Side-chain changes in an antibody Fv directed at ZapA

The site on the cell division protein ZapA from Nitrospirota posed a problem of mixed chemistry. Its largely helical surface placed aliphatic side chains and glycines among amides, histidines and charged groups, so a binder had to cover nonpolar patches while satisfying their polar neighbours. All structures and binding outcomes described here were computed, and none was measured experimentally.

Target sequence: MTKTTYVEIYGQRYAIRGEADEDYIRRLASFVDGQMRHLAEGLNTTTPSKLAVLTAVNLAHQLFEAEKKRTEGEEVVERRMITLMESIEEQVPTSLFR

Starting Fv: VH: EVQLVESGGGLVQPGGSLRLSCAASGFTVSSYGIHWVRQAPGKGLEWVGWIYTLIGDTDYADSVKGRFTISADTSKNTAYLQMNSLRAEDTAVYYCARLAYKEHYWGQGTLVTVSS VL: DIQMTQSPSSLSASVGDRVTITCRASQDIKNYLAWYQQKPGKAPKLLIYSADKLASGVPSRFSGSGSGTDFTLTISSLQPEDFATYYCQQRGGRPWTFGQGTKVEIK

Binder residues are marked HC (heavy chain) or LC (light chain) and numbered sequentially along each chain; unmarked residues belong to ZapA. Each step was made on, and compared with, the baseline, meaning the best design up to that point.

Step 1. HC Ser30→Thr was combined with LC Arg91→Gly. The serine had hydrogen-bonded to His61, and the arginine had formed a salt bridge with Glu41. The result was a large predicted loss, and the variant could not be placed reliably on ZapA. Removal of the charge pair was a plausible cause, although the two changes were not separated.

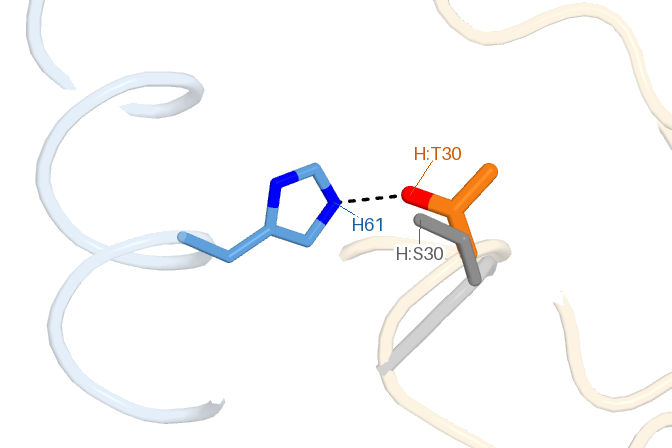
HC Ser30→Thr beside His61, with the old side chain in gray, the new one in orange and the target in blue. These views use one predicted model apiece and draw its polar contacts as dashes; some don't hold up in repeat predictions, and the text doesn't count them.

Step 2. HC Tyr32→Thr accompanied LC Arg91→Asn. The tyrosine had hydrogen-bonded to Gln35 and lain against Gln35 and His38, while the arginine had paired with Glu41. This variant was a far poorer predicted binder, with no dependable binding geometry. Either shorter side chain may have fallen short of its partners.

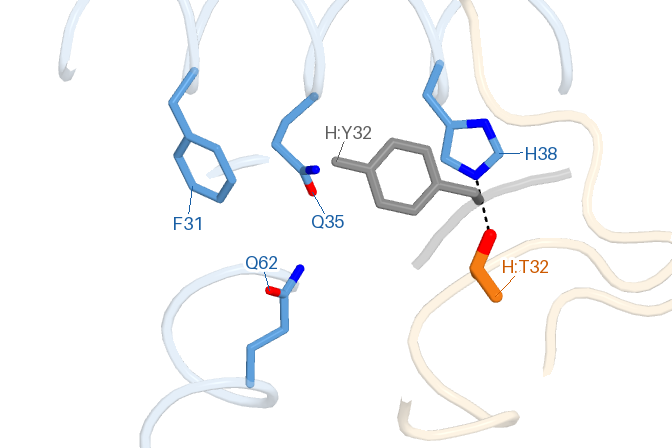
HC Tyr32→Thr with Phe31, Gln35, His38 and Gln62.

Step 3. HC Tyr101→Thr replaced a CDR-H3 ring that had rested on Arg37. The change was predicted to be severely damaging. No trustworthy complex emerged, but a small branched residue probably could not supply the broad face that a ring offers to arginine.

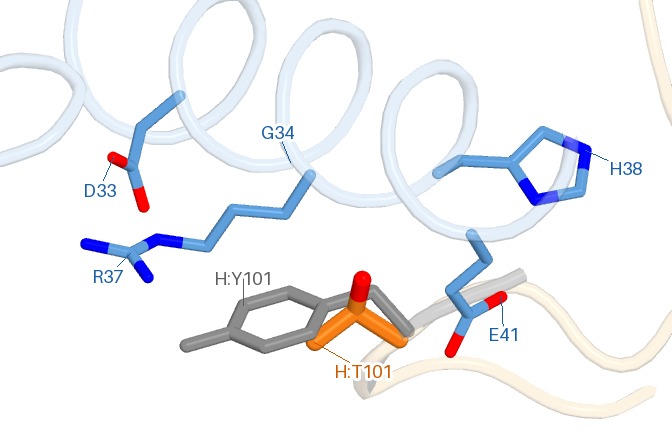
HC Tyr101→Thr, overlaid on the baseline pose, near Gly34, Arg37 and His38.

Step 4. HC Ser31→Gly and HC Tyr32→Asn altered adjacent CDR-H1 positions. The serine had hydrogen-bonded to Asn58 through both backbone and side chain and touched Gln62; the tyrosine had engaged Gln35 and His38. The modelled interaction became much weaker. The binding mode was uncertain, and trimming both residues may have left the loop too little support.

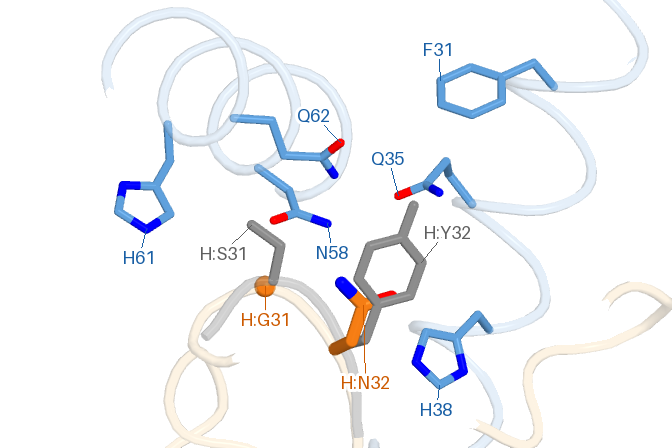
HC Ser31→Gly and HC Tyr32→Asn, overlaid on the baseline pose, near Gln35, His38, Asn58 and Gln62.

Step 5. HC Ser31→Asp put a carboxylate where the serine had met Asn58 and Gln62. A large predicted loss followed, leaving the pose unresolved. Aspartate cannot donate a side-chain hydrogen bond as serine can, and its charge may have been costly to bury.

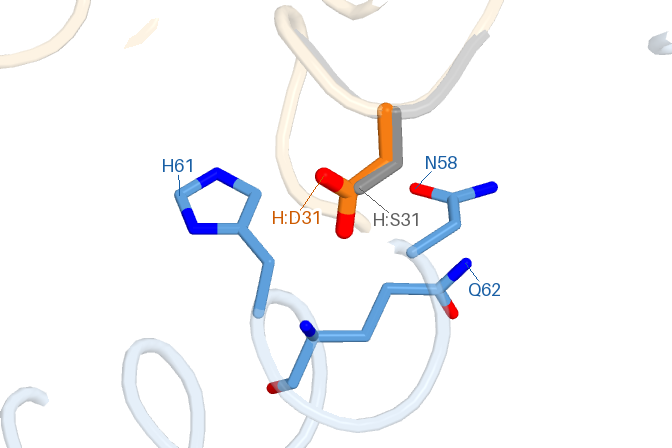
HC Ser31→Asp, overlaid on the baseline pose, with Asn58, His61 and Gln62.

Step 6. HC Ile55→Ala shortened a CDR-H2 residue that had covered Gly42 and Leu43. The variant was inferior by the score. Alanine only grazed Leu43, and HC Tyr52 lost its contact with His38, although LC Trp96 now reached Gly42. Reduced nonpolar coverage at the helix end was the likely cost.

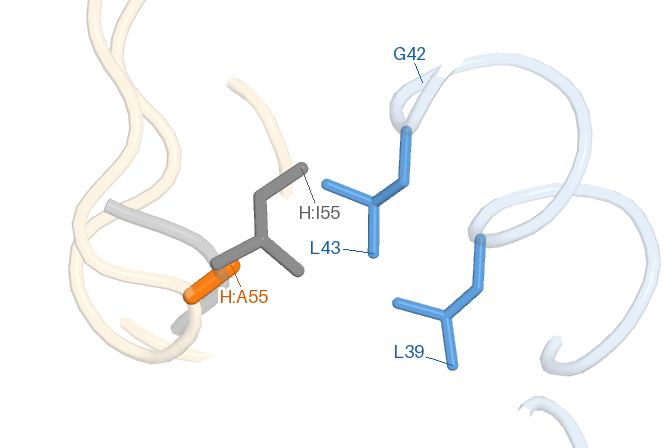
HC Ile55→Ala with Leu39, Gly42 and Leu43.

Step 7. HC Thr28→Ser was paired with HC Ser31→Glu. The threonine had lain against His61 and Glu65, and the serine had bonded to Asn58. Together they were predicted to be highly damaging, and no reliable pose was found. This echoed the acidic replacement in step 5, though the missing threonine methyl may also have mattered.

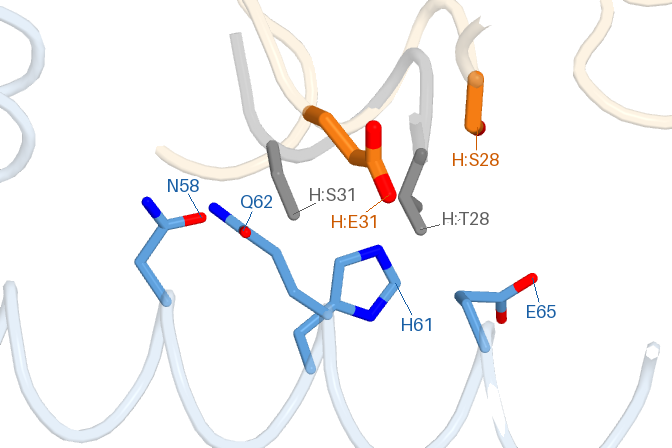
HC Thr28→Ser and HC Ser31→Glu with Asn58, His61, Gln62 and Glu65.

Step 8. HC Tyr52→Asn exchanged a ring packed against His38 and Leu39 for a small amide. The modelled interaction weakened sharply, and its geometry was too uncertain to interpret. Asparagine presumably lacked the surface needed to span these residues.

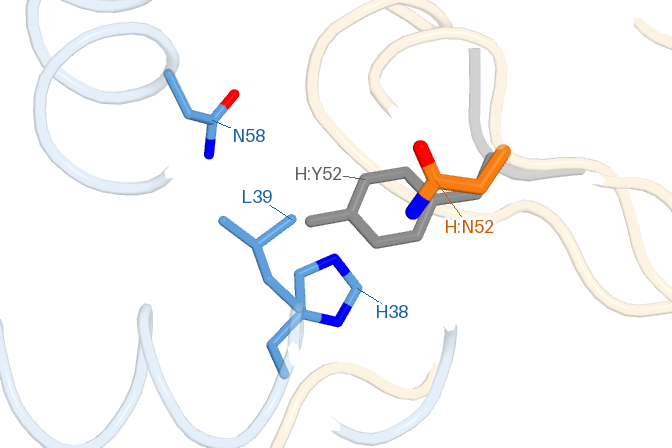
HC Tyr52→Asn with His38, Leu39 and Asn58.

Step 9. HC Ser31→Asn and HC Tyr101→Trp enlarged residues that had contacted Asn58 and Gln62, and Arg37, respectively. The design was far inferior by the score and had no well-defined placement. Crowding at either position was possible, but neither could be singled out.

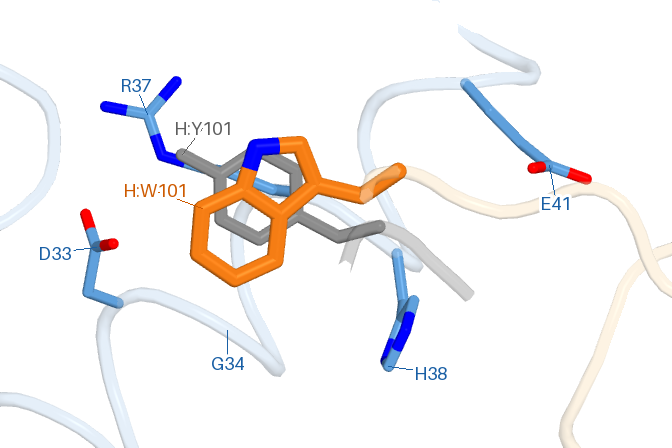
HC Tyr101→Trp near Gly34, Arg37 and His38.

Step 10. HC Ile55→Gly removed the side chain over Gly42 and Leu43, while LC Arg91→Lys altered the partner of Glu41. The predicted loss was large, with no credible pose. Retaining the positive charge was thus insufficient in this pair; lost packing, a looser loop or the different geometry of lysine could each have contributed.

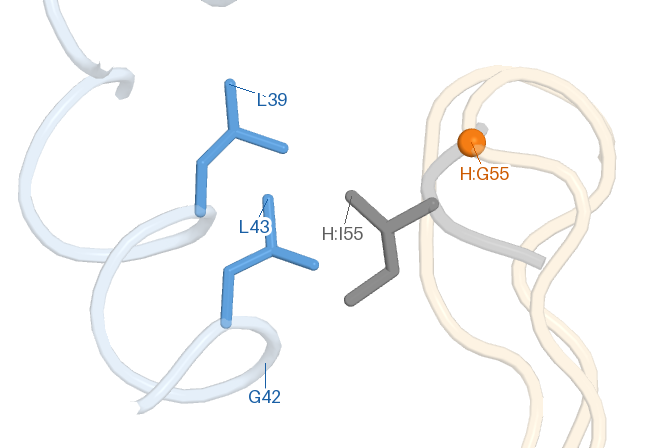
HC Ile55→Gly with Leu39, Gly42 and Leu43.

Step 11. HC Ser31→Gly, now alone, deleted the side chain that had bonded to Asn58 and touched Gln62. It gave a poorer predicted binder, so the starting design remained the baseline. Only the backbone hydrogen bond to Asn58 persisted at this position, suggesting that the hydroxyl had been useful. The steeper fall in step 4 implied an added cost from replacing HC Tyr32.

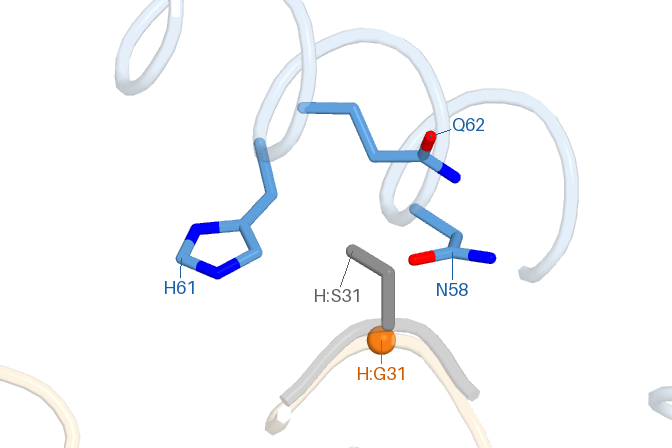
HC Ser31→Gly with Asn58, His61 and Gln62.

Step 12. HC Leu54→Phe introduced a ring at a CDR-H2 position that had touched Asn58. The change was predicted to be advantageous and entered the baseline. Phenylalanine kept that contact and extended to Leu39, Leu54 and Val57 of ZapA; HC Tyr32 also gained Gln62, and LC Trp96 met Glu41. The larger side chain probably filled a hydrophobic patch that leucine had left uncovered.

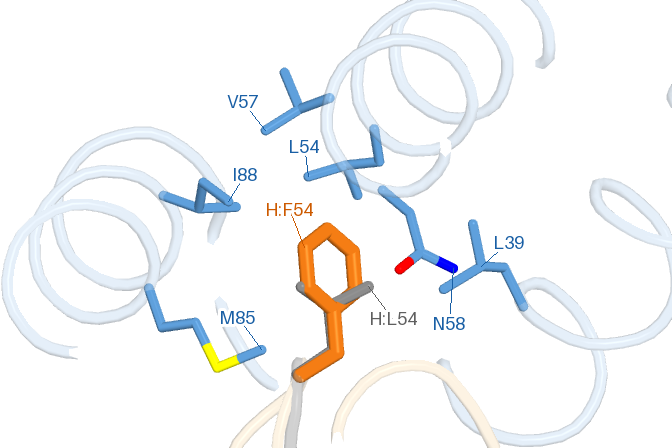
HC Leu54→Phe, with the old binder overlaid on the new pose, near ZapA Leu39, Leu54, Val57 and Asn58.

Step 13. HC Thr28→Ile was made with HC Ser31→Gly. The threonine had contacted His61 and Glu65, and the serine Asn58 and Gln62. The modelled interaction grew stronger, and both changes were carried forward. Isoleucine lay along Gln62, Glu65, Ala66 and Lys69, while glycine retained the backbone bond to Asn58. In the framework, HC Thr74 now touched Glu65 and made a backbone hydrogen bond to Lys69, which HC Asn77 also contacted. Broader packing along this helix may have outweighed the missing hydroxyl, but neither change was tested alone on this baseline.

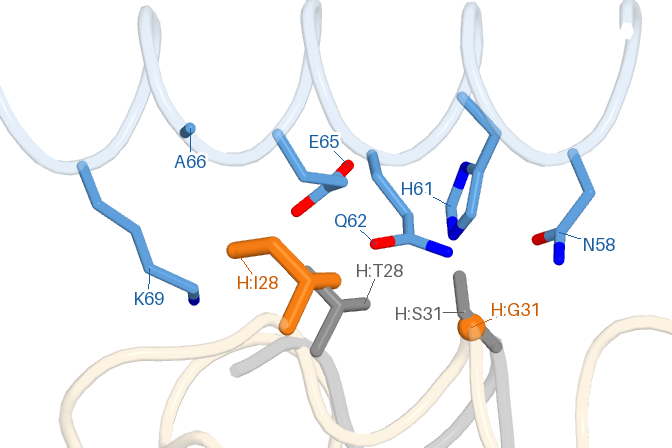
HC Thr28→Ile and HC Ser31→Gly near Asn58, Gln62, Glu65, Ala66 and Lys69.

Step 14. HC Tyr32→Leu replaced the residue that had hydrogen-bonded to Gln35 and packed against Gln35, His38 and Gln62. The variant was a much poorer predicted binder. Leucine held only His38, and HC Thr74 lost Glu65. An aliphatic group apparently could not reproduce the reach and polar tip of tyrosine.

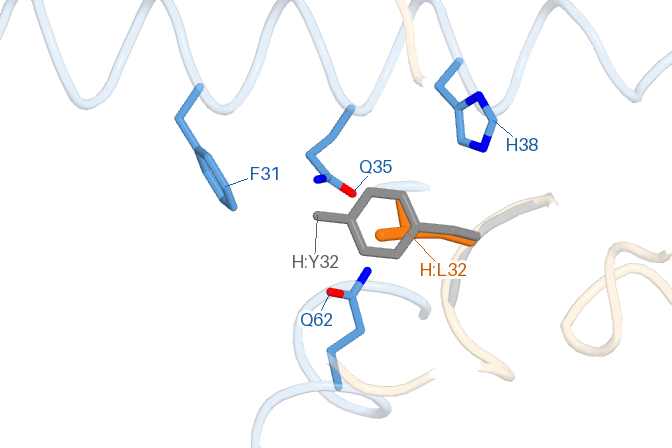
HC Tyr32→Leu with Phe31, Gln35, His38 and Gln62.

Step 15. HC Ile28→Met placed an unbranched chain where isoleucine had met Gln62, Glu65, Ala66 and Lys69. This was a predicted loss. Methionine touched the same residues, so its own contacts did not explain the result. Its greater flexibility may have mattered, as may the loss of HC Thr74 packing against Glu65 and HC Asn77 against Lys69.

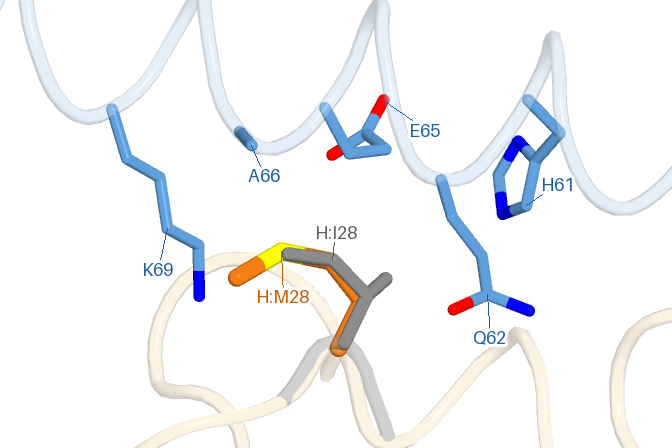
HC Ile28→Met near Gln62, Glu65, Ala66 and Lys69.

Step 16. HC Tyr32→Ile substituted a β-branched residue for the ring between Gln35, His38 and Gln62. The design was markedly inferior by the score. Isoleucine merely brushed His38 and Gln62, and the Gln35 bond disappeared. HC Ile28 also lost Gln62, HC Ile55 lost Leu43 and HC Thr74 lost Glu65, suggesting that the tyrosine helped seat the wider interface.

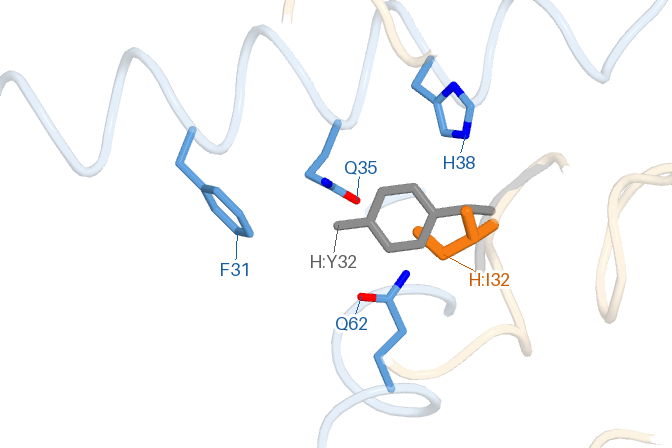
HC Tyr32→Ile with Phe31, Gln35, His38 and Gln62.

Step 17. HC Tyr52→Phe was combined with HC Tyr101→Ala. The former tyrosine had covered His38 and Leu39, the latter Gly34 and Arg37. The modelled interaction became weaker, and the baseline stood. Phenylalanine preserved its predecessor's contacts, whereas alanine scarcely reached Arg37. HC Lys102 gained a salt bridge to Asp33, and HC Thr74 lost Glu65. The contacts hinted at a cost from the missing CDR-H3 ring, but the changes were not isolated.

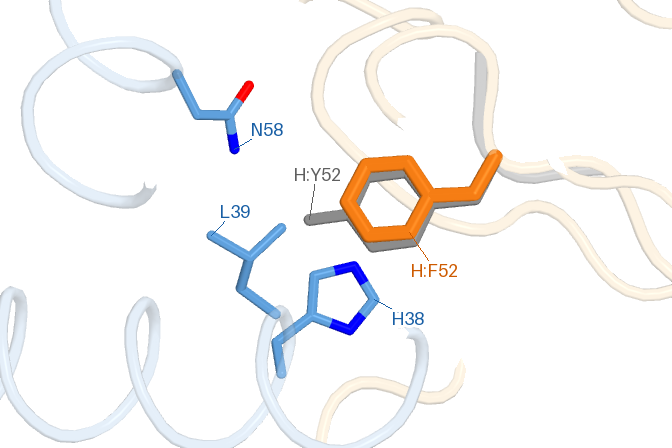
HC Tyr52→Phe with His38, Leu39 and Asn58.

The best design was that of step 13, carrying HC Thr28→Ile, HC Ser31→Gly and HC Leu54→Phe. It was a far better predicted binder than the starting Fv, and its interface was modelled with moderate confidence.

Final Fv: VH: EVQLVESGGGLVQPGGSLRLSCAASGFIVSGYGIHWVRQAPGKGLEWVGWIYTFIGDTDYADSVKGRFTISADTSKNTAYLQMNSLRAEDTAVYYCARLAYKEHYWGQGTLVTVSS VL: DIQMTQSPSSLSASVGDRVTITCRASQDIKNYLAWYQQKPGKAPKLLIYSADKLASGVPSRFSGSGSGTDFTLTISSLQPEDFATYYCQQRGGRPWTFGQGTKVEIK

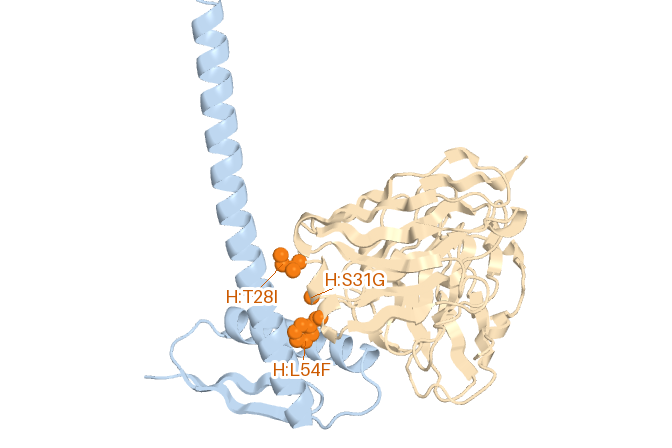
The final complex, with ZapA in pale blue, the binder in pale orange and side chains that differ from the start as orange spheres.

Overall, the predictions favored broad nonpolar packing around a retained set of polar contacts. They preferred phenylalanine at HC 54 against Leu39 and Val57, isoleucine at HC 28 along the helix from Gln62 to Lys69, and isoleucine at HC 55 over Gly42 and Leu43. Tyrosine was favored at HC 32, where it both packed and bonded to Gln35, and at HC 52 and HC 101, against His38 and Arg37 respectively. HC 31 suited a small residue with its backbone bonded to Asn58, although glycine featured in a gain only alongside HC Ile28 and HC Phe54. Arginine at LC 91, opposite Glu41, appeared worth keeping, but it was never changed alone. The changes to avoid, on these predictions, were acidic residues at HC 31, smaller nonaromatic replacements for the interface tyrosines, truncation of HC Ile55 and methionine in place of HC Ile28.